# Substitutions in an antibody Fv modelled against a Min27-like integrase DNA-binding protein

The starting design is an antibody Fv that sits across the strands, loops and helices of its target, a Min27-like integrase DNA-binding domain-containing protein from Alcaligenaceae. All structures and changes in binding described here are computed predictions, not measurements.

Target sequence: MNKGFEGVRPASESSIEIGFLYDGRHYVERVRVKPTAANLKRAADRRAAILEAIARGEFDYDAEFPKRGAKPPQGPA

Starting design: VH: QVQLKESGPGILQPSQTLSLTCSFSGFSPSRKRVGASWIRQPSGKGLEWLAHINRRGIKDYNPSLKSRLKISKDTSNNQVFLKITSVDTADTATYYCVQGTRIYWGQGTSVTVSS VL: DIVLTQSPGSLAVSLGQRATISCRASESNSYFGDDYLHWYQQKPGQPPKLLIYRASNRASGIPDRFSGSGSRTDFTLTINPVEADDVATYYCQQMSEKGLTFGAGTKLEIK

Computed backbone of the complex, before any changes:
């Protein structure tokens, strides 16, 4: 039976959603990969790593999911 | 090795404003943007959540106390603050800061409101 | 707010026996298949220490005799076997977009 993995689901023919609670808020992030069984497993593994990083207090949301058009942290002024 | 340290006035009088500071150290640069909570515990009693400020500065308060609470942060100095206005003896407790909501706790700072 | 009801309020257990502590939530805080219900141990004069996160995951350094189970609104912390070092108060805690709440605590004693 080809179900999605826990915590991830197909969002379109070319994207997967990853959902989790972090820092008191619900997040759903879409990644642009076709929702094949292999990609769903990789997304689920990525989500598991996110949840473990949250549990250790080591999760950097903006490094994991950079916003489009957002500048990276500036080195030079 | 992450460390959190609370500081406060120790003792204050009813009607005053309680000001608390949580200072963080030992964090990687990525952790400097995580949220923090304030939680208190009267002697011999249970844990009561007061407030949370997330990494983006969004604030959430315990609804039974929110008219008296103000949480804020200073990310550049790795500090989170809590103010409680119009204190009375019921605010006597140990006050803890917690990174995020659960994993790193400070040792707590004792606050006594004496009449 | 999500209300967490712990039972019992206290219990006494012989060394080597099983202790079972219940936490019931007034509503589920499940999100994308995970329940954001956590368990803490607190010994006198110390801050709380995380035991179990997201219902069933042991925190780093927590021995296997601590286990968490349950889902949605009904959760259980099991200590088996109970050792002398386990004398403490145990709290369940949840976080959701509706806020953060604790159960009232369960005091474990050795008889």
């Amino acid at each position: 039976m080809n179900k999605g993995f826990e915590g991830v689901r197909p969002a379109s023919e070319s994207s997967i959603e990853i959902g989790f609670l972090y820092d008191g808020r619900h997040y759903v992030e879409r990644v642009r990969v076709k929702p094949t069984a292999a990609n769903l497993k990789r997304a689920a593994d990525r989500r598991a790593a996110i949840l473990e990083a949250i549990a250790r207090g080591e999760f950097d949301y903006d490094a994991e999911f950079p916003k489009r058009g957002a500048k990276p942290p500036q080195g030079p002024a | 090795q992450v460390q959190l340290k609370e500081s406060g006035p120790g003792i204050l009088q009813p009607s005053q404003t309680l000001s608390l500071t949580c200072s963080f150290s030992g964090f990687s640069p990525s952790r400097k943007r995580v949220g923090a909570s304030w939680i208190r515990q009267p002697s011999g009693k249970g844990l009561e959540w007061l407030a949370h400020i997330n990494r983006r500065g969004i604030k959430d308060y315990n609804p039974s106390l929110k008219s008296r609470l103000k949480i804020s942060k200073d990310t550049s100095n790795n500090q989170v603050f809590l103010k409680i206005t119009s204190v009375d003896t019921a605010d006597t407790a140990t006050y803890y800061c917690v990174q995020g909501t659960r994993i790193y706790w400070g040792q707590g700072t004792s606050v006594t409101v004496s009449s | 707010d999500i209300v967490l009801t712990q039972s019992p309020g206290s219990l006494a257990v012989s060394l080597g026996q099983r202790a079972t502590i219940s936490c019931r939530a007034s509503e589920s805080n499940s999100y994308f298949g995970d329940d954001y219900l956590h368990w803490y141990q607190q010994k006198p004069g110390q801050p709380p220490k995380l035991l179990i996160y997201r219902a069933s995951n042991r925190a780093s350094g927590i021995p296997d005799r601590f286990s968490g189970s349950g889902s949605r609104t009904d959760f259980t912390l099991t200590i088996n076997p109970v050792e002398a070092d386990d004398v403490a108060t145990y709290y369940c805690q949840q976080m959701s977009e509706k806020g953060l709440t604790f159960g009232a605590g369960t005091k474990l004693e050795i008889k």

Numbering is sequential along each chain. Binder residues carry the prefix VH or VL, and unprefixed residues belong to the target.

VH G35, VH H52, VH N54 and VH R55 gather around the target loop at D23. VL Y31, VL F32 and VL Y36 lie against the strands around G19 and L21, while VL Y53, VL R54 and VH I103 meet the helix bearing E52 and A55. Each mutant is made from, and compared with, the best design so far, called the working design.

## Y to F at VL position 36

VL Y36 rests against L21 and hydrogen bonds to its backbone. Substitution with F is predicted to be very harmful, and the starting design is kept. The model cannot place this mutant reliably, but since only a hydroxyl is removed, its hydrogen bond probably helps seat the Fv.

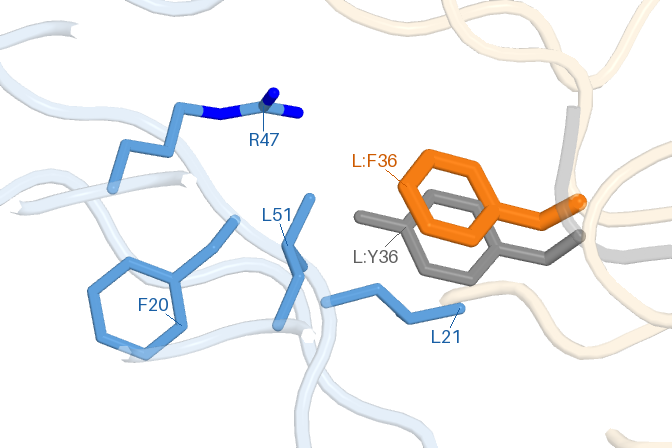
Y to F at VL position 36 is shown near F20, L21, R47 and L51, with the old side chain gray, the new one orange and target residues blue. Throughout, dashed lines are the polar contacts of just the one model drawn; the text goes by what most predictions agree on, which may be fewer bonds.

## R to Y at VH position 55

VH R55 lies against Y22 and Y61, forms a salt bridge with D62 and bonds to D23 through its backbone. Substitution with Y is computed to be neutral and is not retained. The ring preserves these contacts except the salt bridge, suggesting that a positive charge is dispensable here.

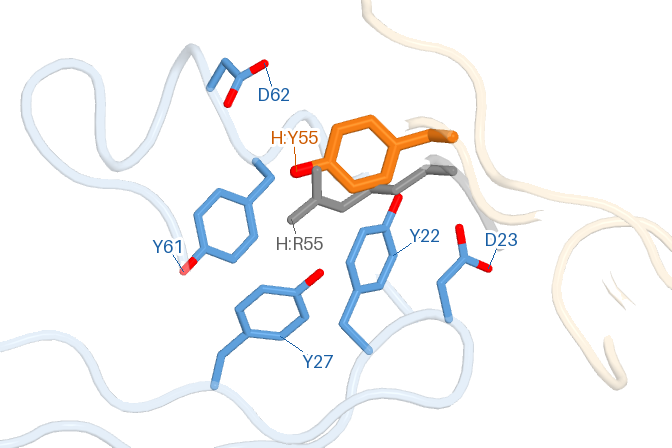
R to Y at VH position 55 is shown with Y22, D23, Y61 and D62.

## R to W at VH position 55

The same VH R55, touching Y22, D23, Y61 and D62, now becomes W. The substitution is predicted to be helpful, and this mutant becomes the working design. VH W55 keeps the backbone bond, packs against Y22, D23, Y27, Y61 and D62, and hydrogen bonds to Y27. The broad indole probably fills this tyrosine-rich patch better than R or Y.

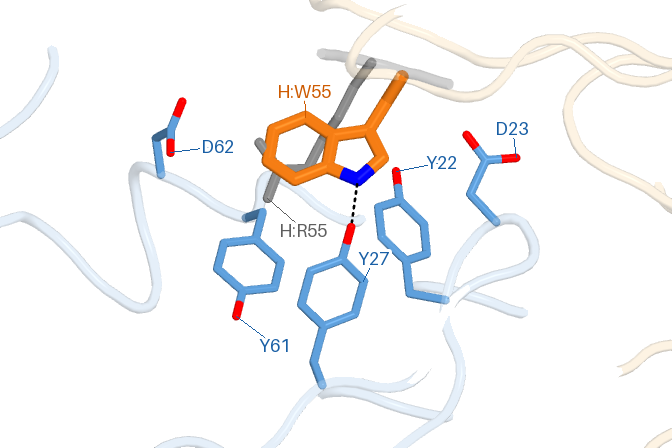
R to W at VH position 55 is shown with Y22, Y27, Y61 and D62.

## R to T at VH position 102, Y to F at VL position 31, D to T at VL position 34

VH R102 grazes I54 and A55, VL Y31 covers G19, F20 and H26, and VL D34 pairs with R47 while lying near the similarly charged E6. Together the substitutions are computed to be favorable, and all are carried into the working design.

VL F31 adds contact with V28 and a backbone hydrogen bond to R47, VL T34 hydrogen bonds to R47, and VH T102 has no lasting contact. Wider packing and relief of repulsion from E6 are both plausible causes, but they cannot be separated.

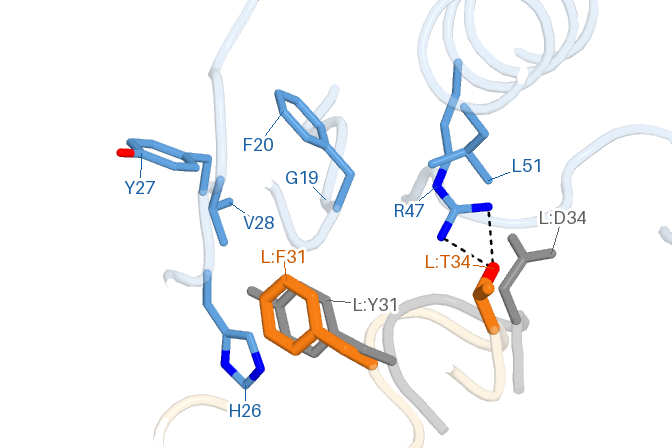
Y to F at VL position 31 and D to T at VL position 34 are shown with G19, F20, H26, V28 and R47.

## G to F at VH position 35, R to D at VH position 56, E to F at VL position 97

The backbone of VH G35 bonds to D23, and VH R56 sits near the positive K67. VL E97 lies along R25 and H26, bonding to the H26 backbone. By the model, the mutant is less likely to bind, and it is dropped.

VH F35 meets Y22 and D23, VH D56 has no stable partner, and VL F97 shifts to G24 and P76. Losing the H26 bond, along with the bond from VH H52 to the D23 backbone, may outweigh the new packing.

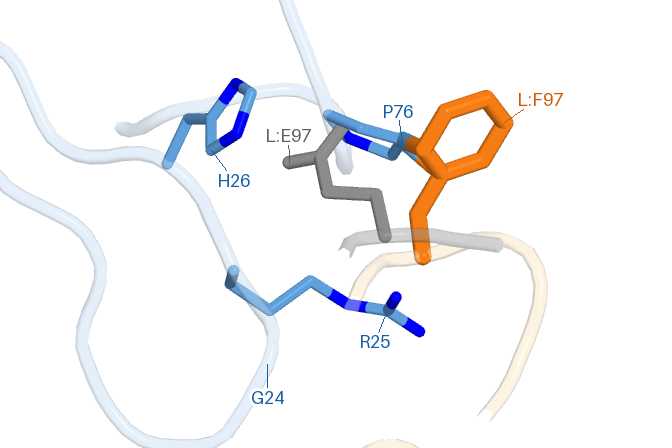
E to F at VL position 97 is shown with G24, R25, H26 and P76.

## F to T at VL position 32

VL F32 spans G7, R9, I18, G19 and V28, with a backbone bond to R47. Substitution with T is computed to be strongly unfavorable and is discarded. VL T32 hydrogen bonds to G7, G19 and R47 but packs only against the glycines, and VL F31 loses V28 and R47. Glycines leave an open surface that a ring can cover, and polar bonds apparently cannot replace that coverage.

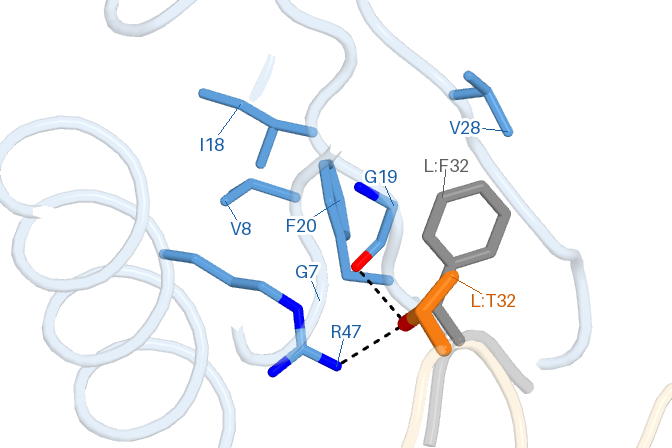
F to T at VL position 32 is shown with G7, I18, G19, V28 and R47.

## F to W at VL position 32

VL F32, on the patch around G7 and G19, next becomes W. This is predicted to be harmless but no help, so the working design stands. The indole also reaches V8 and E17, while VL F31 loses V28, and these changes may cancel.

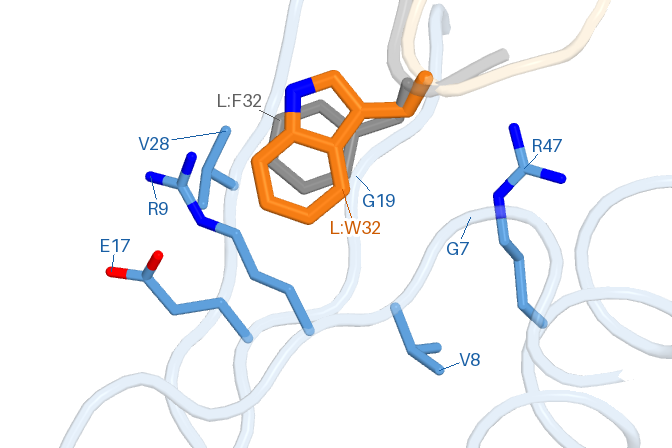
F to W at VL position 32 is shown with G7, V8, R9, E17, G19 and V28.

## T to N at VH position 101

VH T101 only brushes D23 and G24. With N here, the mutant is about as likely to bind, by the model, and is not adopted. VH N101 bonds to the D23 backbone and touches I54. The contacts do not explain the lack of benefit.

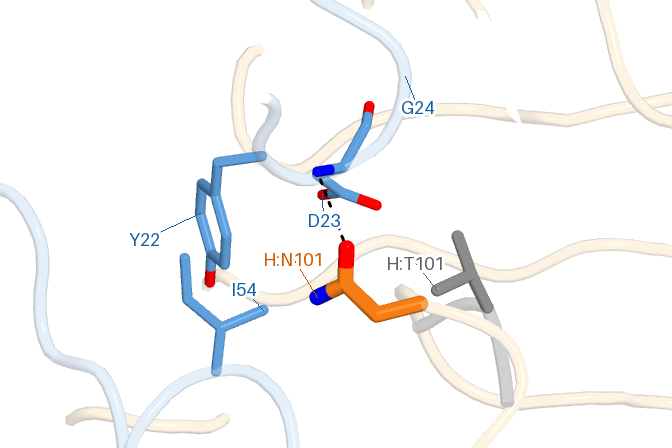
T to N at VH position 101 is shown with Y22, D23, G24 and I54.

## R to T at VH position 31

VH R31 has no persistent target contact in the working design. Substitution with T is computed to be neutral and is not kept. VH T31 is equally unengaged, which probably explains the tolerance, although nearby contacts rearrange and D62 exchanges VH R33 for VH R56 as its salt-bridge partner.

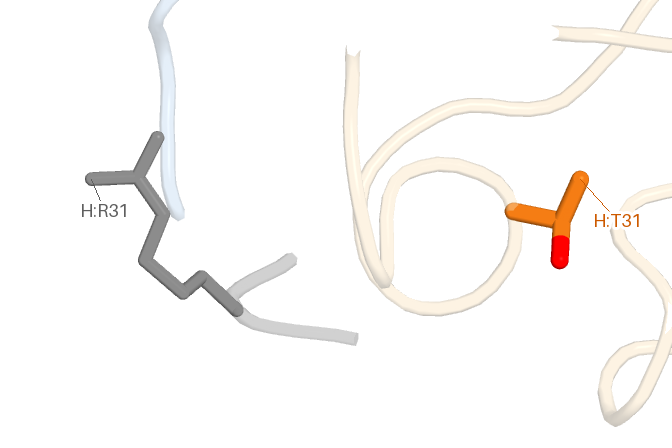
R to T at VH position 31 is shown with the old binder laid onto the new pose and no target residue close enough to draw.

## Y to R at VL position 36, S to N at VL position 96, E to S at VL position 97

VL Y36 bonds to L21, VL S96 skims L21 and G24, and VL E97 engages R25 and H26. The combination is predicted to be very harmful and is rejected. No dependable pose emerges. Removing side chains that bond to the L21 and H26 backbones is a plausible cause, consistent with the earlier sensitivity of VL position 36.

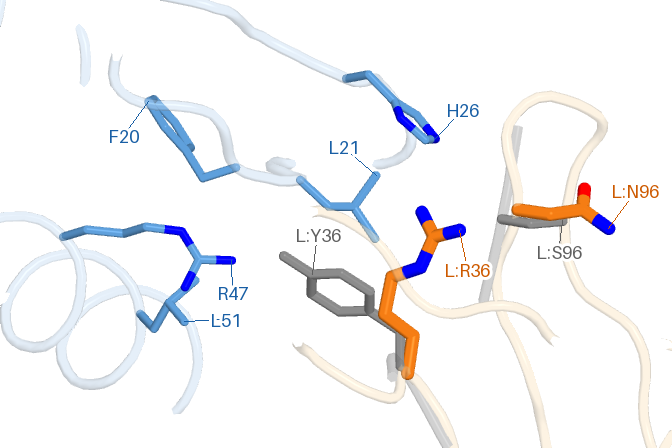
Y to R at VL position 36 and S to N at VL position 96 are shown with F20, L21, H26 and R47.

## R to Y at VH position 56, T to Q at VL position 34, Y to A at VL position 53

VH R56 lies near K67, VL T34 bonds to R47, and the framework residue VL Y53 covers E52 and A55, bonding to E52. By the model, this mutant is far less likely to bind, and the working design is unchanged. Its placement is too uncertain for contacts to explain the loss.

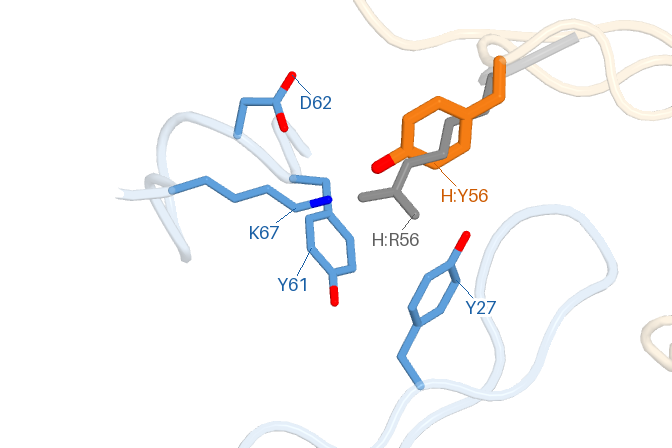
R to Y at VH position 56 is shown near Y27, Y61, D62 and K67, with the mutant laid onto the earlier design's pose.

## G to N at VH position 100, T to H at VH position 101, F to M at VL position 31

VH G100 and VH T101 lightly touch the D23 loop, while VL F31 covers G19, F20, H26 and V28. The set is computed to be strongly unfavorable and is dropped.

VH N100 reaches G57, and VH H101 contacts Y22, D23 and I54. VL M31, however, packs only against H26, and VL F32 loses its bond to R47. Reduced coverage of the strands is a likely contributor, though it is not isolated here.

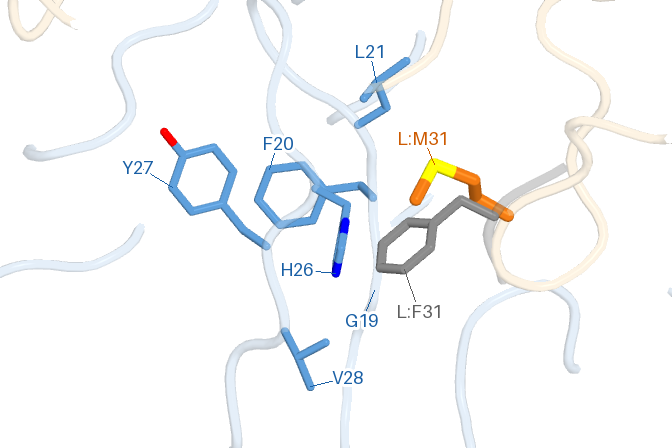
F to M at VL position 31 is shown with G19, F20, H26 and V28.

## G to D at VH position 100, I to A at VH position 103, Y to F at VL position 36

VH G100 grazes D23, VH I103 rests on target A55 and R56, and VL Y36 bonds to L21. These substitutions are predicted to be harmful together and are not retained.

Neither VH D100 nor VH A103 holds a contact. This time a pose is obtained with VL F36, which still touches L21 but lacks the hydrogen bond. That loss and the missing helix packing may both contribute.

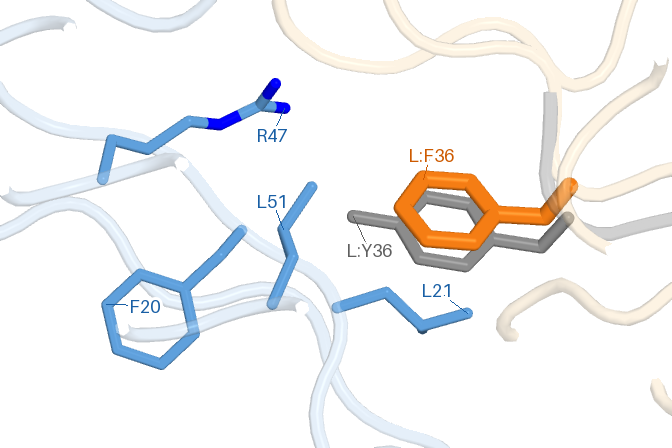
Y to F at VL position 36 is shown with F20, L21, R47 and L51.

## H to Y at VH position 52, D to S at VH position 60, E to D at VL position 97

VH H52 bonds to both the side chain and backbone of D23, VH D60 forms a salt bridge with R25, and VL E97 engages R25 and H26. The mutant is computed to be unfavorable and is set aside.

VH Y52 bonds to the D23 and G24 backbones but misses the carboxylate, VH S60 loses R25, and the shorter VL D97 merely packs against H26. A thinner polar network around this loop is the probable cost.

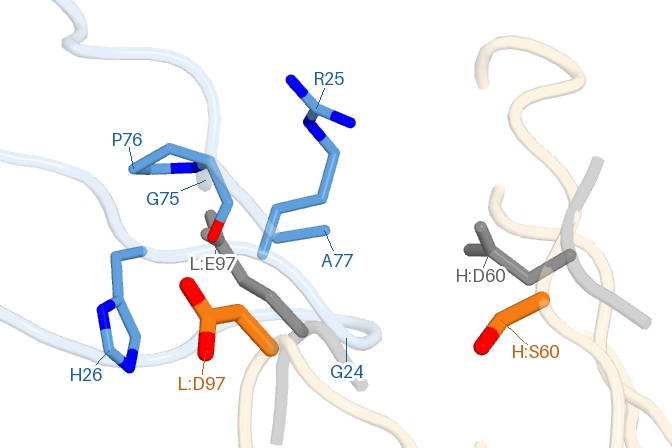
E to D at VL position 97 and D to S at VH position 60 are shown with G24, R25 and H26.

## D to Q at VH position 60, F to Y at VL position 32, Y to T at VL position 53

VH D60 pairs with R25, VL F32 covers the G7 and G19 patch, and VL Y53 meets E52 and A55. The combination is predicted to be harmless, without gain, and the working design stays.

VH Q60 bonds to the G24 backbone, and VL T53 scarcely reaches A55. VL Y32 keeps most of the ring packing and adds hydrogen bonds to R9 and E17, perhaps offsetting losses elsewhere.

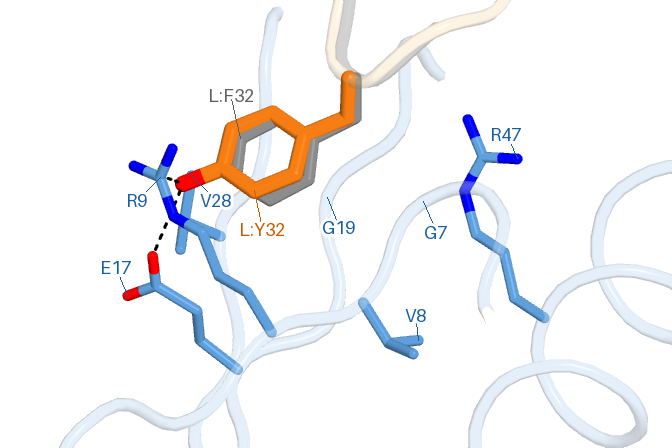
F to Y at VL position 32 is shown with G7, R9, E17, G19 and V28.

## I to V at VH position 103, F to M at VL position 31, S to G at VL position 96

VH I103 contacts target A55 and R56, VL F31 spans G19, F20, H26 and V28, and VL S96 skims L21 and G24. The mutant is much less likely to bind, by the model, and is discarded.

VH V103 and VL G96 make only glancing contacts. VL M31 again retains only H26, and both it and VL F32 lack their backbone bonds to R47. The recurrence suggests that the ring matters, although other substitutions accompany M both times.

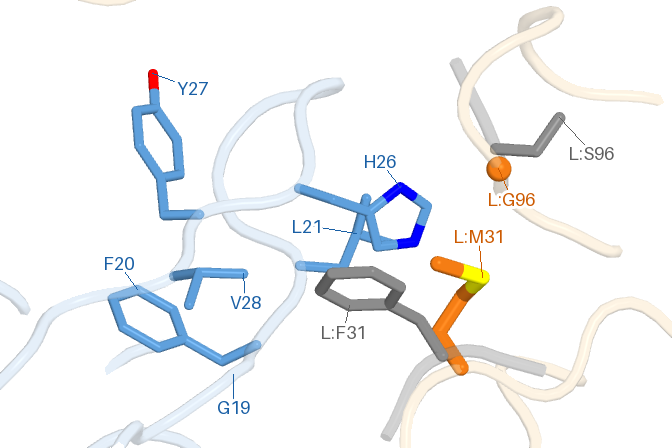
F to M at VL position 31 and S to G at VL position 96 are shown with G19, F20, L21, H26 and V28.

## K to G at VL position 98

VL K98 makes no sustained target contact. Substitution with G is computed to be neutral and is not adopted. VL G98 gains a backbone hydrogen bond with the G24 backbone, which apparently adds little.

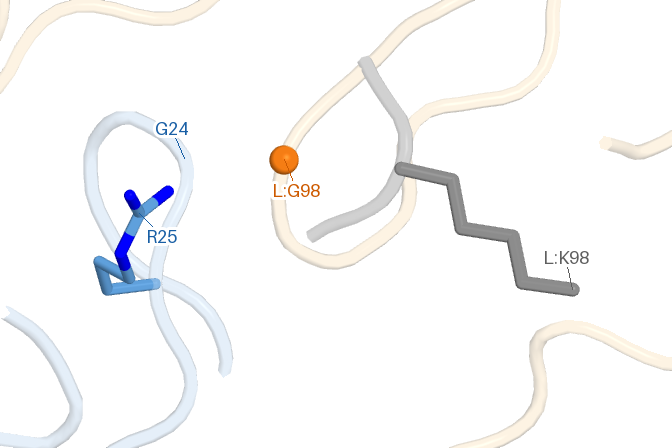
K to G at VL position 98 is shown with G24 and R25.

## The final design and what the target favors

The best design carries R to W at VH position 55, R to T at VH position 102, Y to F at VL position 31 and D to T at VL position 34. By the model, it is far more likely to bind than the starting design, and its interface is predicted with confidence.

Final design: VH: QVQLKESGPGILQPSQTLSLTCSFSGFSPSRKRVGASWIRQPSGKGLEWLAHINWRGIKDYNPSLKSRLKISKDTSNNQVFLKITSVDTADTATYYCVQGTTIYWGQGTSVTVSS VL: DIVLTQSPGSLAVSLGQRATISCRASESNSFFGTDYLHWYQQKPGQPPKLLIYRASNRASGIPDRFSGSGSRTDFTLTINPVEADDVATYYCQQMSEKGLTFGAGTKLEIK

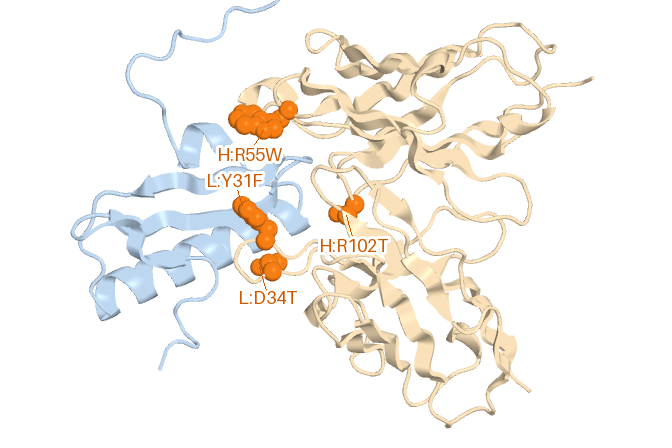
The final complex is shown with the target pale blue, the binder pale orange and the side chains that differ from the start as orange spheres.

The predictions favor aromatic coverage of the target's strands: F at VL position 31, F, W or Y at VL position 32, and Y at VL position 36, whose hydroxyl can reach the L21 backbone. They favor W over R or Y at VH position 55, among Y22, Y27 and Y61. On the weaker evidence of combined substitutions, they also support a small neutral hydrogen-bonding residue at VL position 34, H at VH position 52 beside D23, E at VL position 97 beside H26, and I at VH position 103 against the helix.

VH positions 31 and 101 and VL position 98 tolerate the substitutions tried. The predictions argue against replacing the rings at VL positions 31 and 32 with smaller or flexible side chains, and against giving up hydrogen bonds to the L21 and H26 backbones, even where new contacts appear in exchange.